# Design review: an antibody Fv against acylphosphatase

The starting design is an antibody Fv that sits against a helix and neighbouring loops of acylphosphatase, with its heavy chain supplying most of the interface. All structures and binding outcomes here are computed predictions, and none comes from an experiment.

Target: MVCKRVIVSGVVQGVFFRDSCRAEAAAQGVAGWVRNLPDGTVEAVFEGTPEAVERMVAWARVGPPAASVNGVAVRDEEPGGRGGFEVRPTP

Starting design: VH: QITLKESGPTLVKPTQTLTLTCTFSGFSVSAPRFVASWIRQPPGKALEWLASISYDDDTNNNPSLKSRLTVTKDTSKNQVVLTMTNMDPVDTATYYCARVGVTRRFELIIDVWGQGTLVTVSS VL: DIQMTQSPSSLSTSVGDRVTITCRASQGIKNLLAWYQQKPGKAPKLLIYAASNLQSGVASRFSGSGSGTDFTFTISSLQPEDVATYFCQQNYGFHFTFGQGTKLEIK

The two are predicted to dock like this:
């Protein structure tokens, strides 16, 4: 089990990024969450097998069709034993 | 099932502000993945996208008209509202509201249109 | 902004004929293109989405193909009720743009 935190930059809000991220996480068996940040970026946490988490990070570099991803910053974290994947409110 | 109806003035004078309201029936403007657009068509000419508003009130405006357009949502009345400032005779067109649907692959499609309302800008 | 160039601008042909209309995008849009039918005084009607998918309730004589920048819309056998203006629309991103339209008439 691994856990990664990502910050996605670009045209990534208002493009169904959070909803499509949740759908992709469910398909990949990845737990965690996704949210919009006030600075226009999207933040997410992915927890799962190393292979599944890497597929989620690769997906985040592309995003849904309407998104234009400029970059994905990735940081390793300790797994928290999460189940499920949720959309969180903007802080 | 899902219907959209535009309402507002049909005649405005140059420099006035146009306000149009789109009333949704059979679908909530508060629903997840809700997106609506305003689109206009000058007589005998191509359709032009004006602006969109999403579930989380994020908006996107046509850059050529950006400063003139405001789109808001009134969830209590299940409505989307377009405001367009400084009207000019070249803005004479049929104005449509439309729902933007999302496919399983998150592709955007315009799947429901209102009947449209002709707005004439004349002195 | 993605420009959509459609041809021909008008077409006059006979009932039963095959009709072909093309649409070109100014940049790659994958398969993210829709085709609409619009009759005078009416709102547009979606026929084809994602370049080739027939919308529910639309007659099977309508079809679409293409990807990238070049797209084709076809009516396999023109019917009298198909007299309308047809146009493409890209949905690559949120700034939708529309083709100029093709007015289809019967001789």

Binder residues carry H: for the heavy chain or L: for the light chain, and target residues have no prefix. Numbering runs sequentially along each chain.

The site centres on the target's F16, surrounded by H:R33 and H:V35 from CDR-H1 and by H:V102, H:F106 and H:L108 from CDR-H3. Salt bridges join H:R33 to D19 and H:D56 to R18, while H:D58 lies against G14. On the light-chain side, L:L32 meets P65 and L:F94 meets V11. Each candidate is built from and compared with the incumbent, the best design so far.

## 1. H:V35Q and H:F106W

H:V35 touches F16, and H:F106 spans F16 and the helix residues D19, S20 and A23. With glutamine and tryptophan in their places, predicted binding is much stronger, and this candidate becomes the incumbent.

H:Q35 stays on F16, and H:W106 covers F16, D19 and S20. H:R33 trades its salt bridge for packing against D19, L:K30 gains a hydrogen bond to the P65 backbone, and L:Y92 reaches A66. The larger ring may seat the Fv better, but the two mutations share the credit.

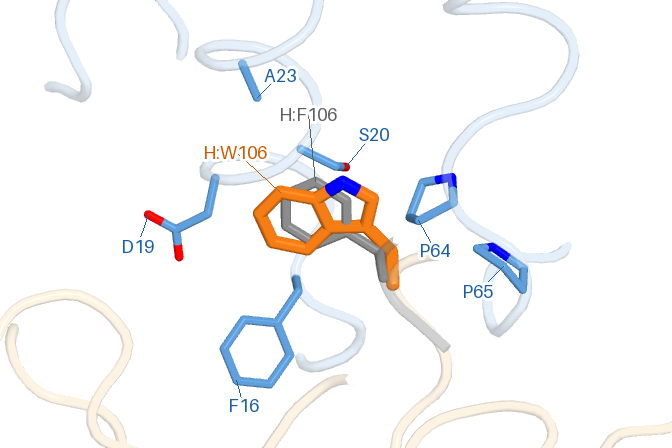
H:F106W beside F16, D19, S20 and A23, with the old side chain gray, the new one orange and target residues blue. The close-ups each come from a single predicted structure, whose polar contacts are dashed; a bond that most other predictions lack is treated as absent in the text.

## 2. H:W106G

Glycine removes the side chain that rests on F16, D19 and S20. The candidate is far less likely to bind, by the model, and has no reliable placement on the target. This suggests that the indole is an anchor, though added loop flexibility could also matter.

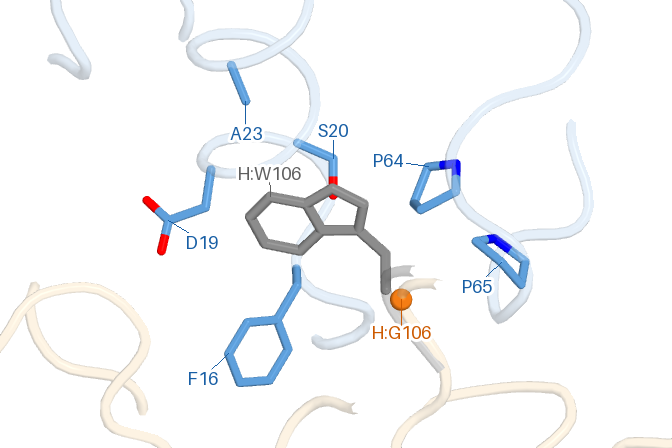
H:W106G with F16, D19, S20 and A23.

## 3. H:W106S

Serine puts a small hydroxyl group where tryptophan covers F16, D19 and S20. The mutation is predicted to impair binding severely. H:S106 touches P65 instead, and L:L32 picks up A66, but neither contact seems to replace a broad ring against the helix.

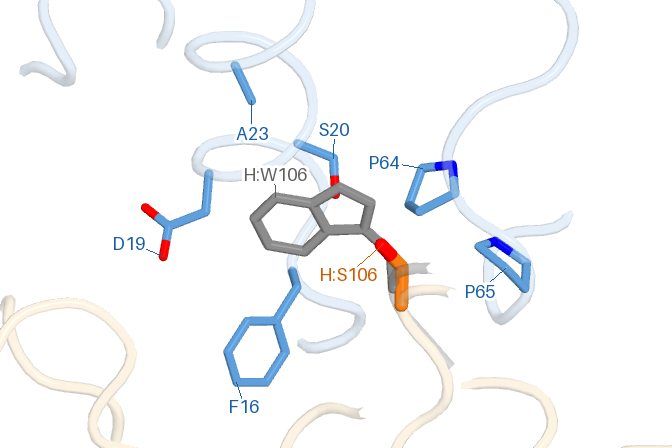
H:W106S near F16, D19, S20 and P65.

## 4. H:W106H and L:F94T

Histidine replaces the tryptophan on F16, D19 and S20, while threonine replaces the CDR-L3 phenylalanine on V11 and G14. Together they are expected to hurt badly. The modelled complex is too uncertain to read for contacts. Both mutations reduce nonpolar surface, and either could be responsible.

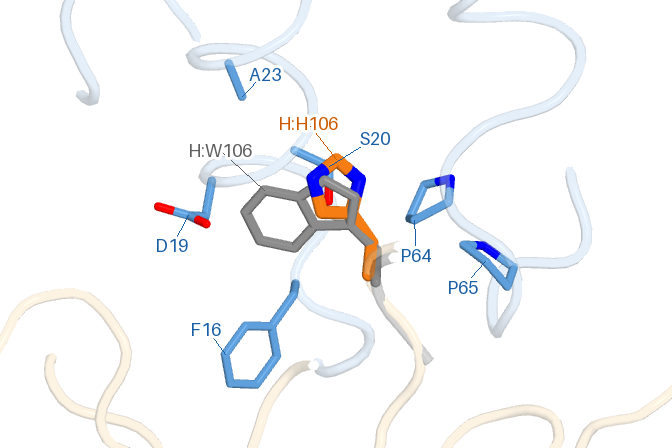
H:W106H alongside F16, D19, S20 and A23.

## 5. H:S54W and H:V100D

H:S54 in CDR-H2 only grazes R18, as H:V100 in CDR-H3 does F16. Predicted binding is much weaker with tryptophan and aspartate there. H:W54 lies against G14, and H:D100 remains at the edge of F16. Crowding at the target loop and a charge beside a nonpolar patch are both plausible costs.

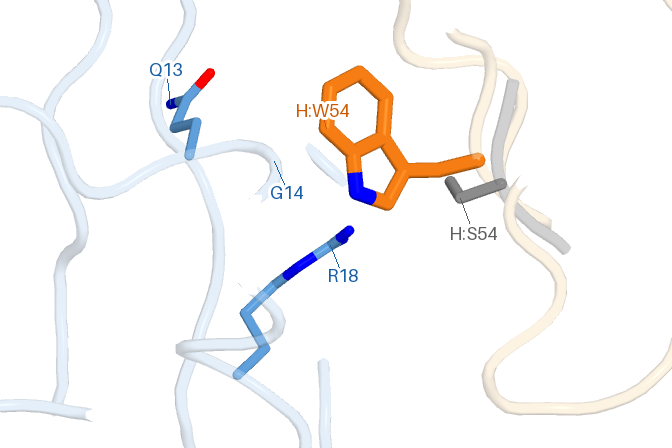
H:S54W with Q13, G14 and R18.

## 6. H:R33G and L:G93F

H:R33 leans on D19, and L:G93 makes a backbone-to-backbone hydrogen bond with A66. Changing both is predicted to diminish binding.

H:G33 hardly reaches F16 and D19, and L:F93 only brushes A66. The L:K30 bond to P65 and the L:Y92 contact with A66 also disappear. Glycine may be what lets CDR-L3 approach closely, although the lost arginine could contribute.

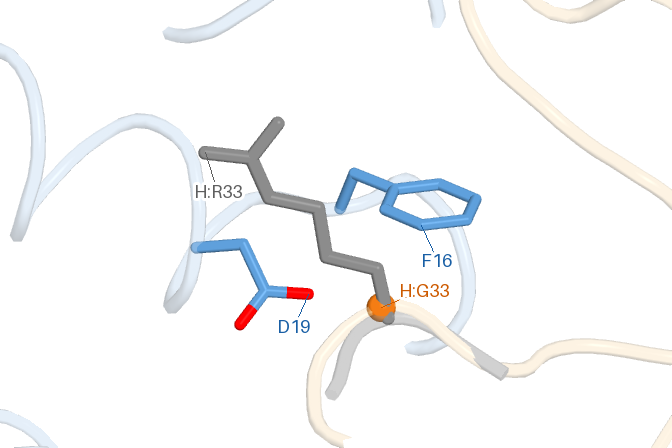
H:R33G beside F16 and D19.

## 7. H:Y55N and L:L32M

H:Y55 makes marginal contact with D19 and V87, while L:L32 rests on P65. Asparagine and methionine leave predicted binding about the same, so the incumbent stays. H:N55 skims R18, and L:M32 reaches both P65 and A66. Both mutations may be tolerated, or their effects may cancel.

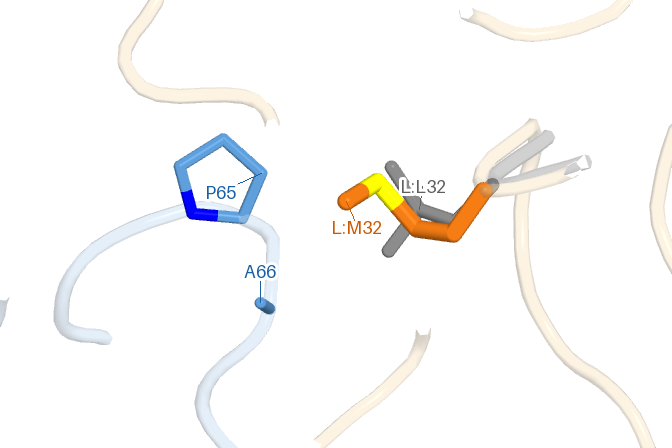
L:L32M next to P65 and A66.

## 8. H:R33L

Leucine replaces the arginine lying against D19. By the model, this candidate is about as likely to bind as the incumbent, and it is not carried forward. H:L33 touches F16 and D19, while H:Y55 settles against D19 and hydrogen-bonds to it. A positive charge at H:33 therefore appears dispensable.

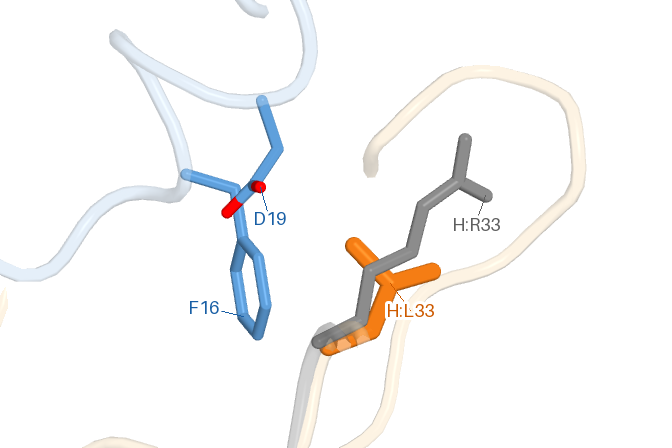
H:R33L with F16 and D19.

## 9. H:S54W

The serine at the fringe of R18 becomes tryptophan, this time alone. The change is expected to hurt greatly. H:W54 again meets G14, perhaps crowding CDR-H2 against the target despite adding contact. This mutation is enough to account for a large loss in candidate 5, leaving the effect of H:V100D unknown.

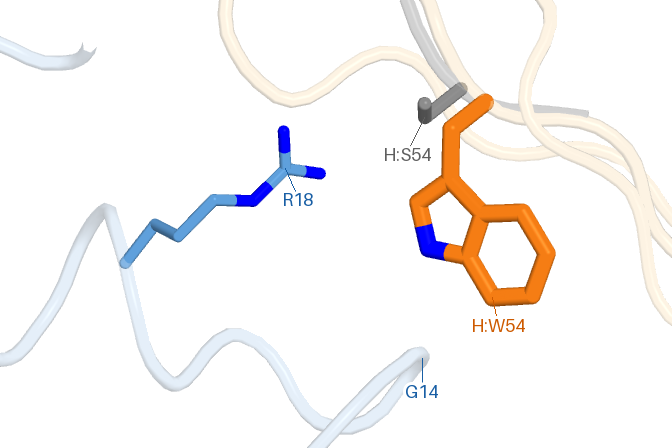
H:S54W beside G14 and R18.

## 10. H:W106K

A flexible, charged lysine takes the place of the ring on F16, D19 and S20. Predicted binding is far weaker, and no dependable pose emerges. Lysine could in principle pair with D19, but this patch seems to need a broad packing surface more than a complementary charge.

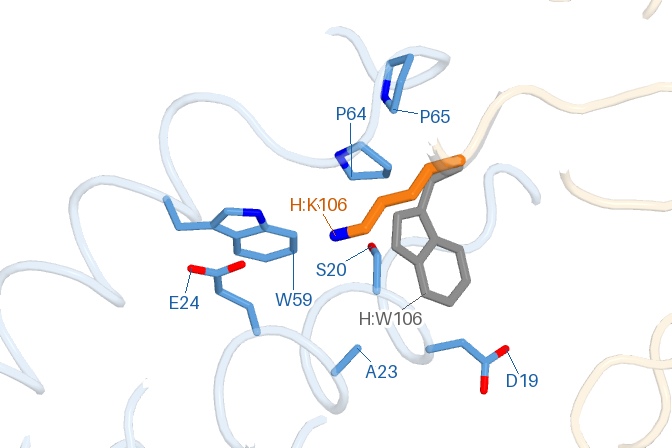
H:W106K laid onto the incumbent's pose, with D19, S20, A23, E24 and W59.

## 11. H:V100M and L:L32I

Methionine replaces the valine that just reaches F16, and isoleucine replaces the leucine on P65. The model makes this pair much less likely to bind.

H:M100 has no stable target contact, while L:I32 keeps P65. H:Q35 gains a hydrogen bond to the G14 backbone, but H:R33 loses D19, L:K30 loses P65 and L:Y92 loses A66. Extra length at H:100 or altered branching at L:32 may shift the surrounding loops.

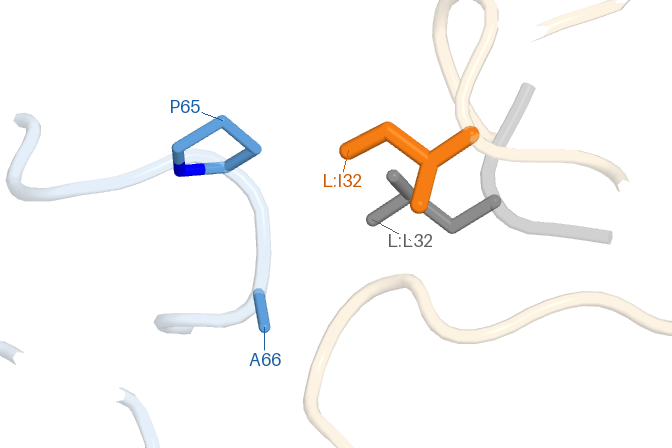
L:L32I with P65 and A66.

## 12. H:W106N and L:G93F

Asparagine replaces the tryptophan on F16, D19 and S20, and phenylalanine replaces the glycine bonded to the A66 backbone. The combination is predicted to diminish binding sharply. The Fv cannot be placed with confidence, which would fit a loss of support on both sides of the interface.

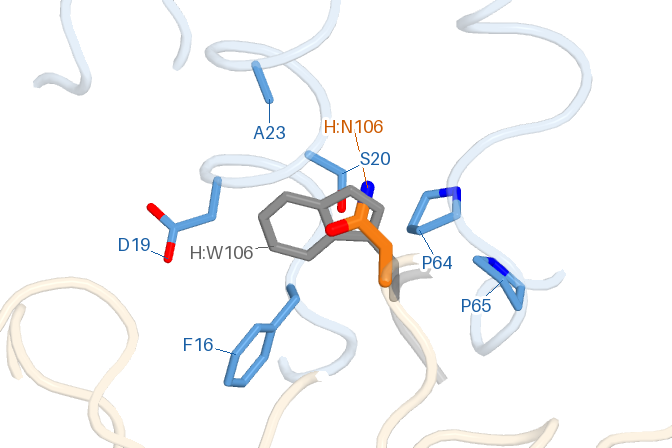
H:W106N near F16, D19, S20 and A23.

## 13. L:Y92F

L:Y92 sits against A66, and phenylalanine removes only its hydroxyl. This is predicted to improve binding, and the candidate becomes the incumbent.

L:F92 keeps the A66 contact, which L:L32 gains and H:L108 loses. H:Y55 now packs against D19 and hydrogen-bonds to it. A small reseating around A66 may explain the gain, since the same H:Y55 contacts bring no net benefit in candidate 8.

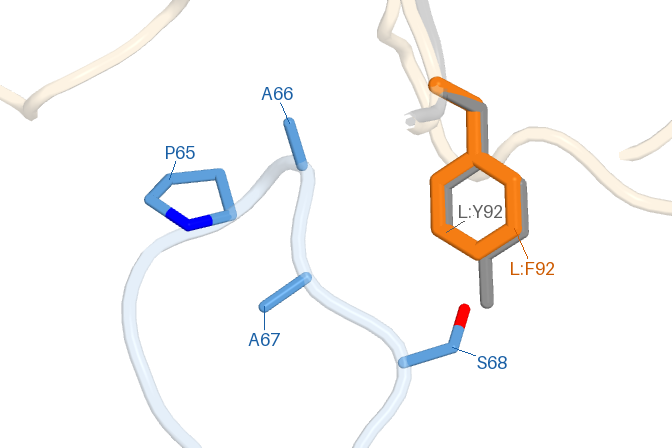
L:Y92F alongside P65, A66, A67 and S68.

## 14. H:D58N and L:N91Y

In the incumbent, H:D58 forms a salt bridge with R18 and hydrogen bonds with N36 and T90, whereas L:N91 scarcely meets A66. Asparagine and tyrosine make predicted binding much weaker.

H:N58 exchanges that network for a hydrogen bond to Q13, and L:Y91 remains marginal. H:W106 gains A23, but H:Y55 no longer packs against D19, nor L:F92 against A66. Losing the charge that faces R18 is a likely cause, though the tyrosine's share is unknown.

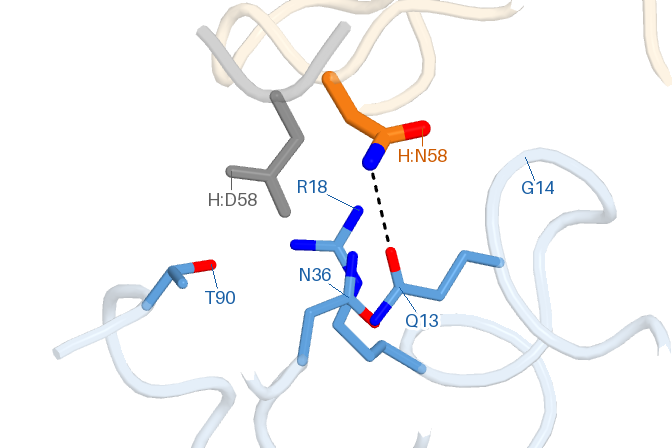
H:D58N with Q13, R18, N36 and T90.

## 15. L:K30M

L:K30 hydrogen-bonds to the P65 backbone, and methionine offers similar length without the amino group. The swap is predicted to impair binding heavily. L:M30 finds no lasting contact, and L:L32 and L:F92 both lose A66, although H:L108 regains it. The lysine probably holds the light chain against this target loop.

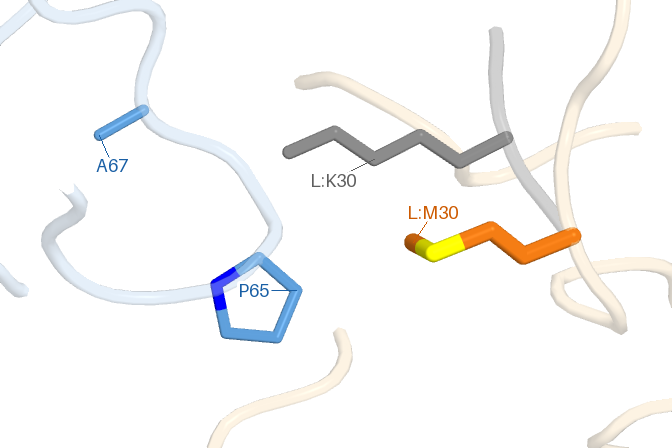
L:K30M beside P65 and A67.

## 16. H:L108M and L:F92H

Methionine replaces the leucine on V15 and F16, and histidine replaces the phenylalanine on A66. The pair is predicted to boost binding and gives a new incumbent.

H:M108 retains V15 and F16, while L:H92 only lightly touches P65, A66 and S68. These contacts do not explain the gain. Methionine may fit more comfortably, or histidine may suit a partly exposed position.

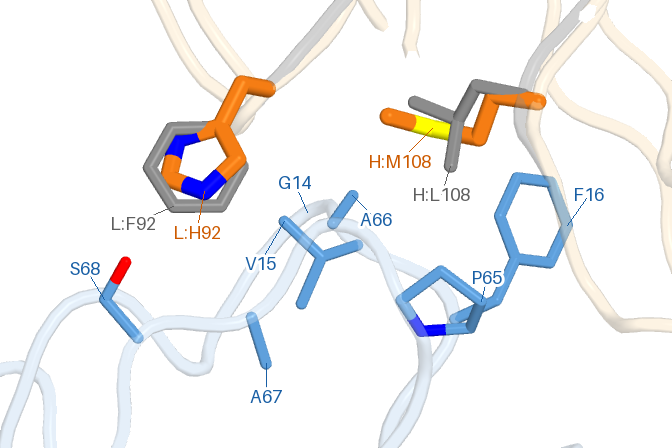
H:L108M and L:F92H with V15, F16, P65, A66 and S68.

## The best design and what the target wants

Candidate 16 ranks highest and is far more likely to bind than the starting design, by the model. It carries H:V35Q, H:F106W, H:L108M and L:Y92H, and its interface is predicted with confidence.

Final design: VH: QITLKESGPTLVKPTQTLTLTCTFSGFSVSAPRFQASWIRQPPGKALEWLASISYDDDTNNNPSLKSRLTVTKDTSKNQVVLTMTNMDPVDTATYYCARVGVTRRWEMIIDVWGQGTLVTVSS VL: DIQMTQSPSSLSTSVGDRVTITCRASQGIKNLLAWYQQKPGKAPKLLIYAASNLQSGVASRFSGSGSGTDFTFTISSLQPEDVATYFCQQNHGFHFTFGQGTKLEIK

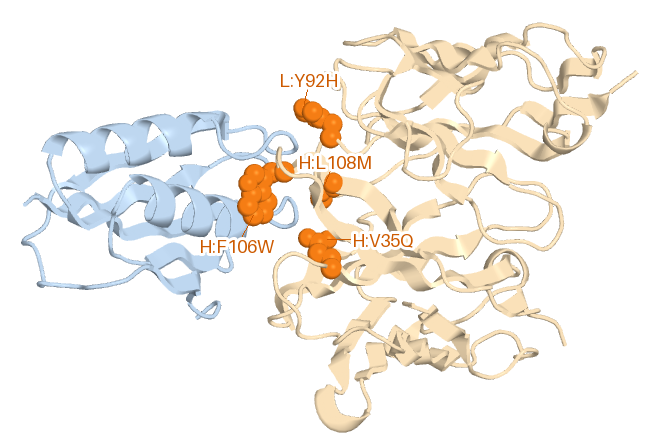
The whole final complex, with the target pale blue, the binder pale orange and side chains that differ from the start as orange spheres.

The predictions favor a large aromatic side chain at H:106, where tryptophan spans F16, D19, S20 and A23. Nonpolar H:V102 and H:M108 help enclose F16, as does H:Q35, which also hydrogen-bonds to the G14 backbone.

Beside this core, they favor polar partners from CDR-H2. Acidic H:D56 and H:D58 pair with R18, and H:D58 also bonds to N36 and T90. H:Y55 bonds to D19 and R22 in the final design, although an earlier candidate tolerates its replacement.

Along the P65–A66 loop, they favor hydrogen bonds to the target backbone, from lysine at L:30 and glycine at L:93. L:L32 and H:E107 add packing there, while aromatic L:F94 covers V11 and G14. H:33 accepts leucine as well as arginine, and L:92 has no apparent need for tyrosine's hydroxyl.

The clearest things to avoid, by the model, are a small residue or lysine at H:106, tryptophan's bulk at H:54 and loss of the hydrogen-bond donor at L:30. Neutralizing H:D58, enlarging L:G93, shrinking L:F94 and replacing H:V100 also look risky, but that evidence comes only from paired mutations.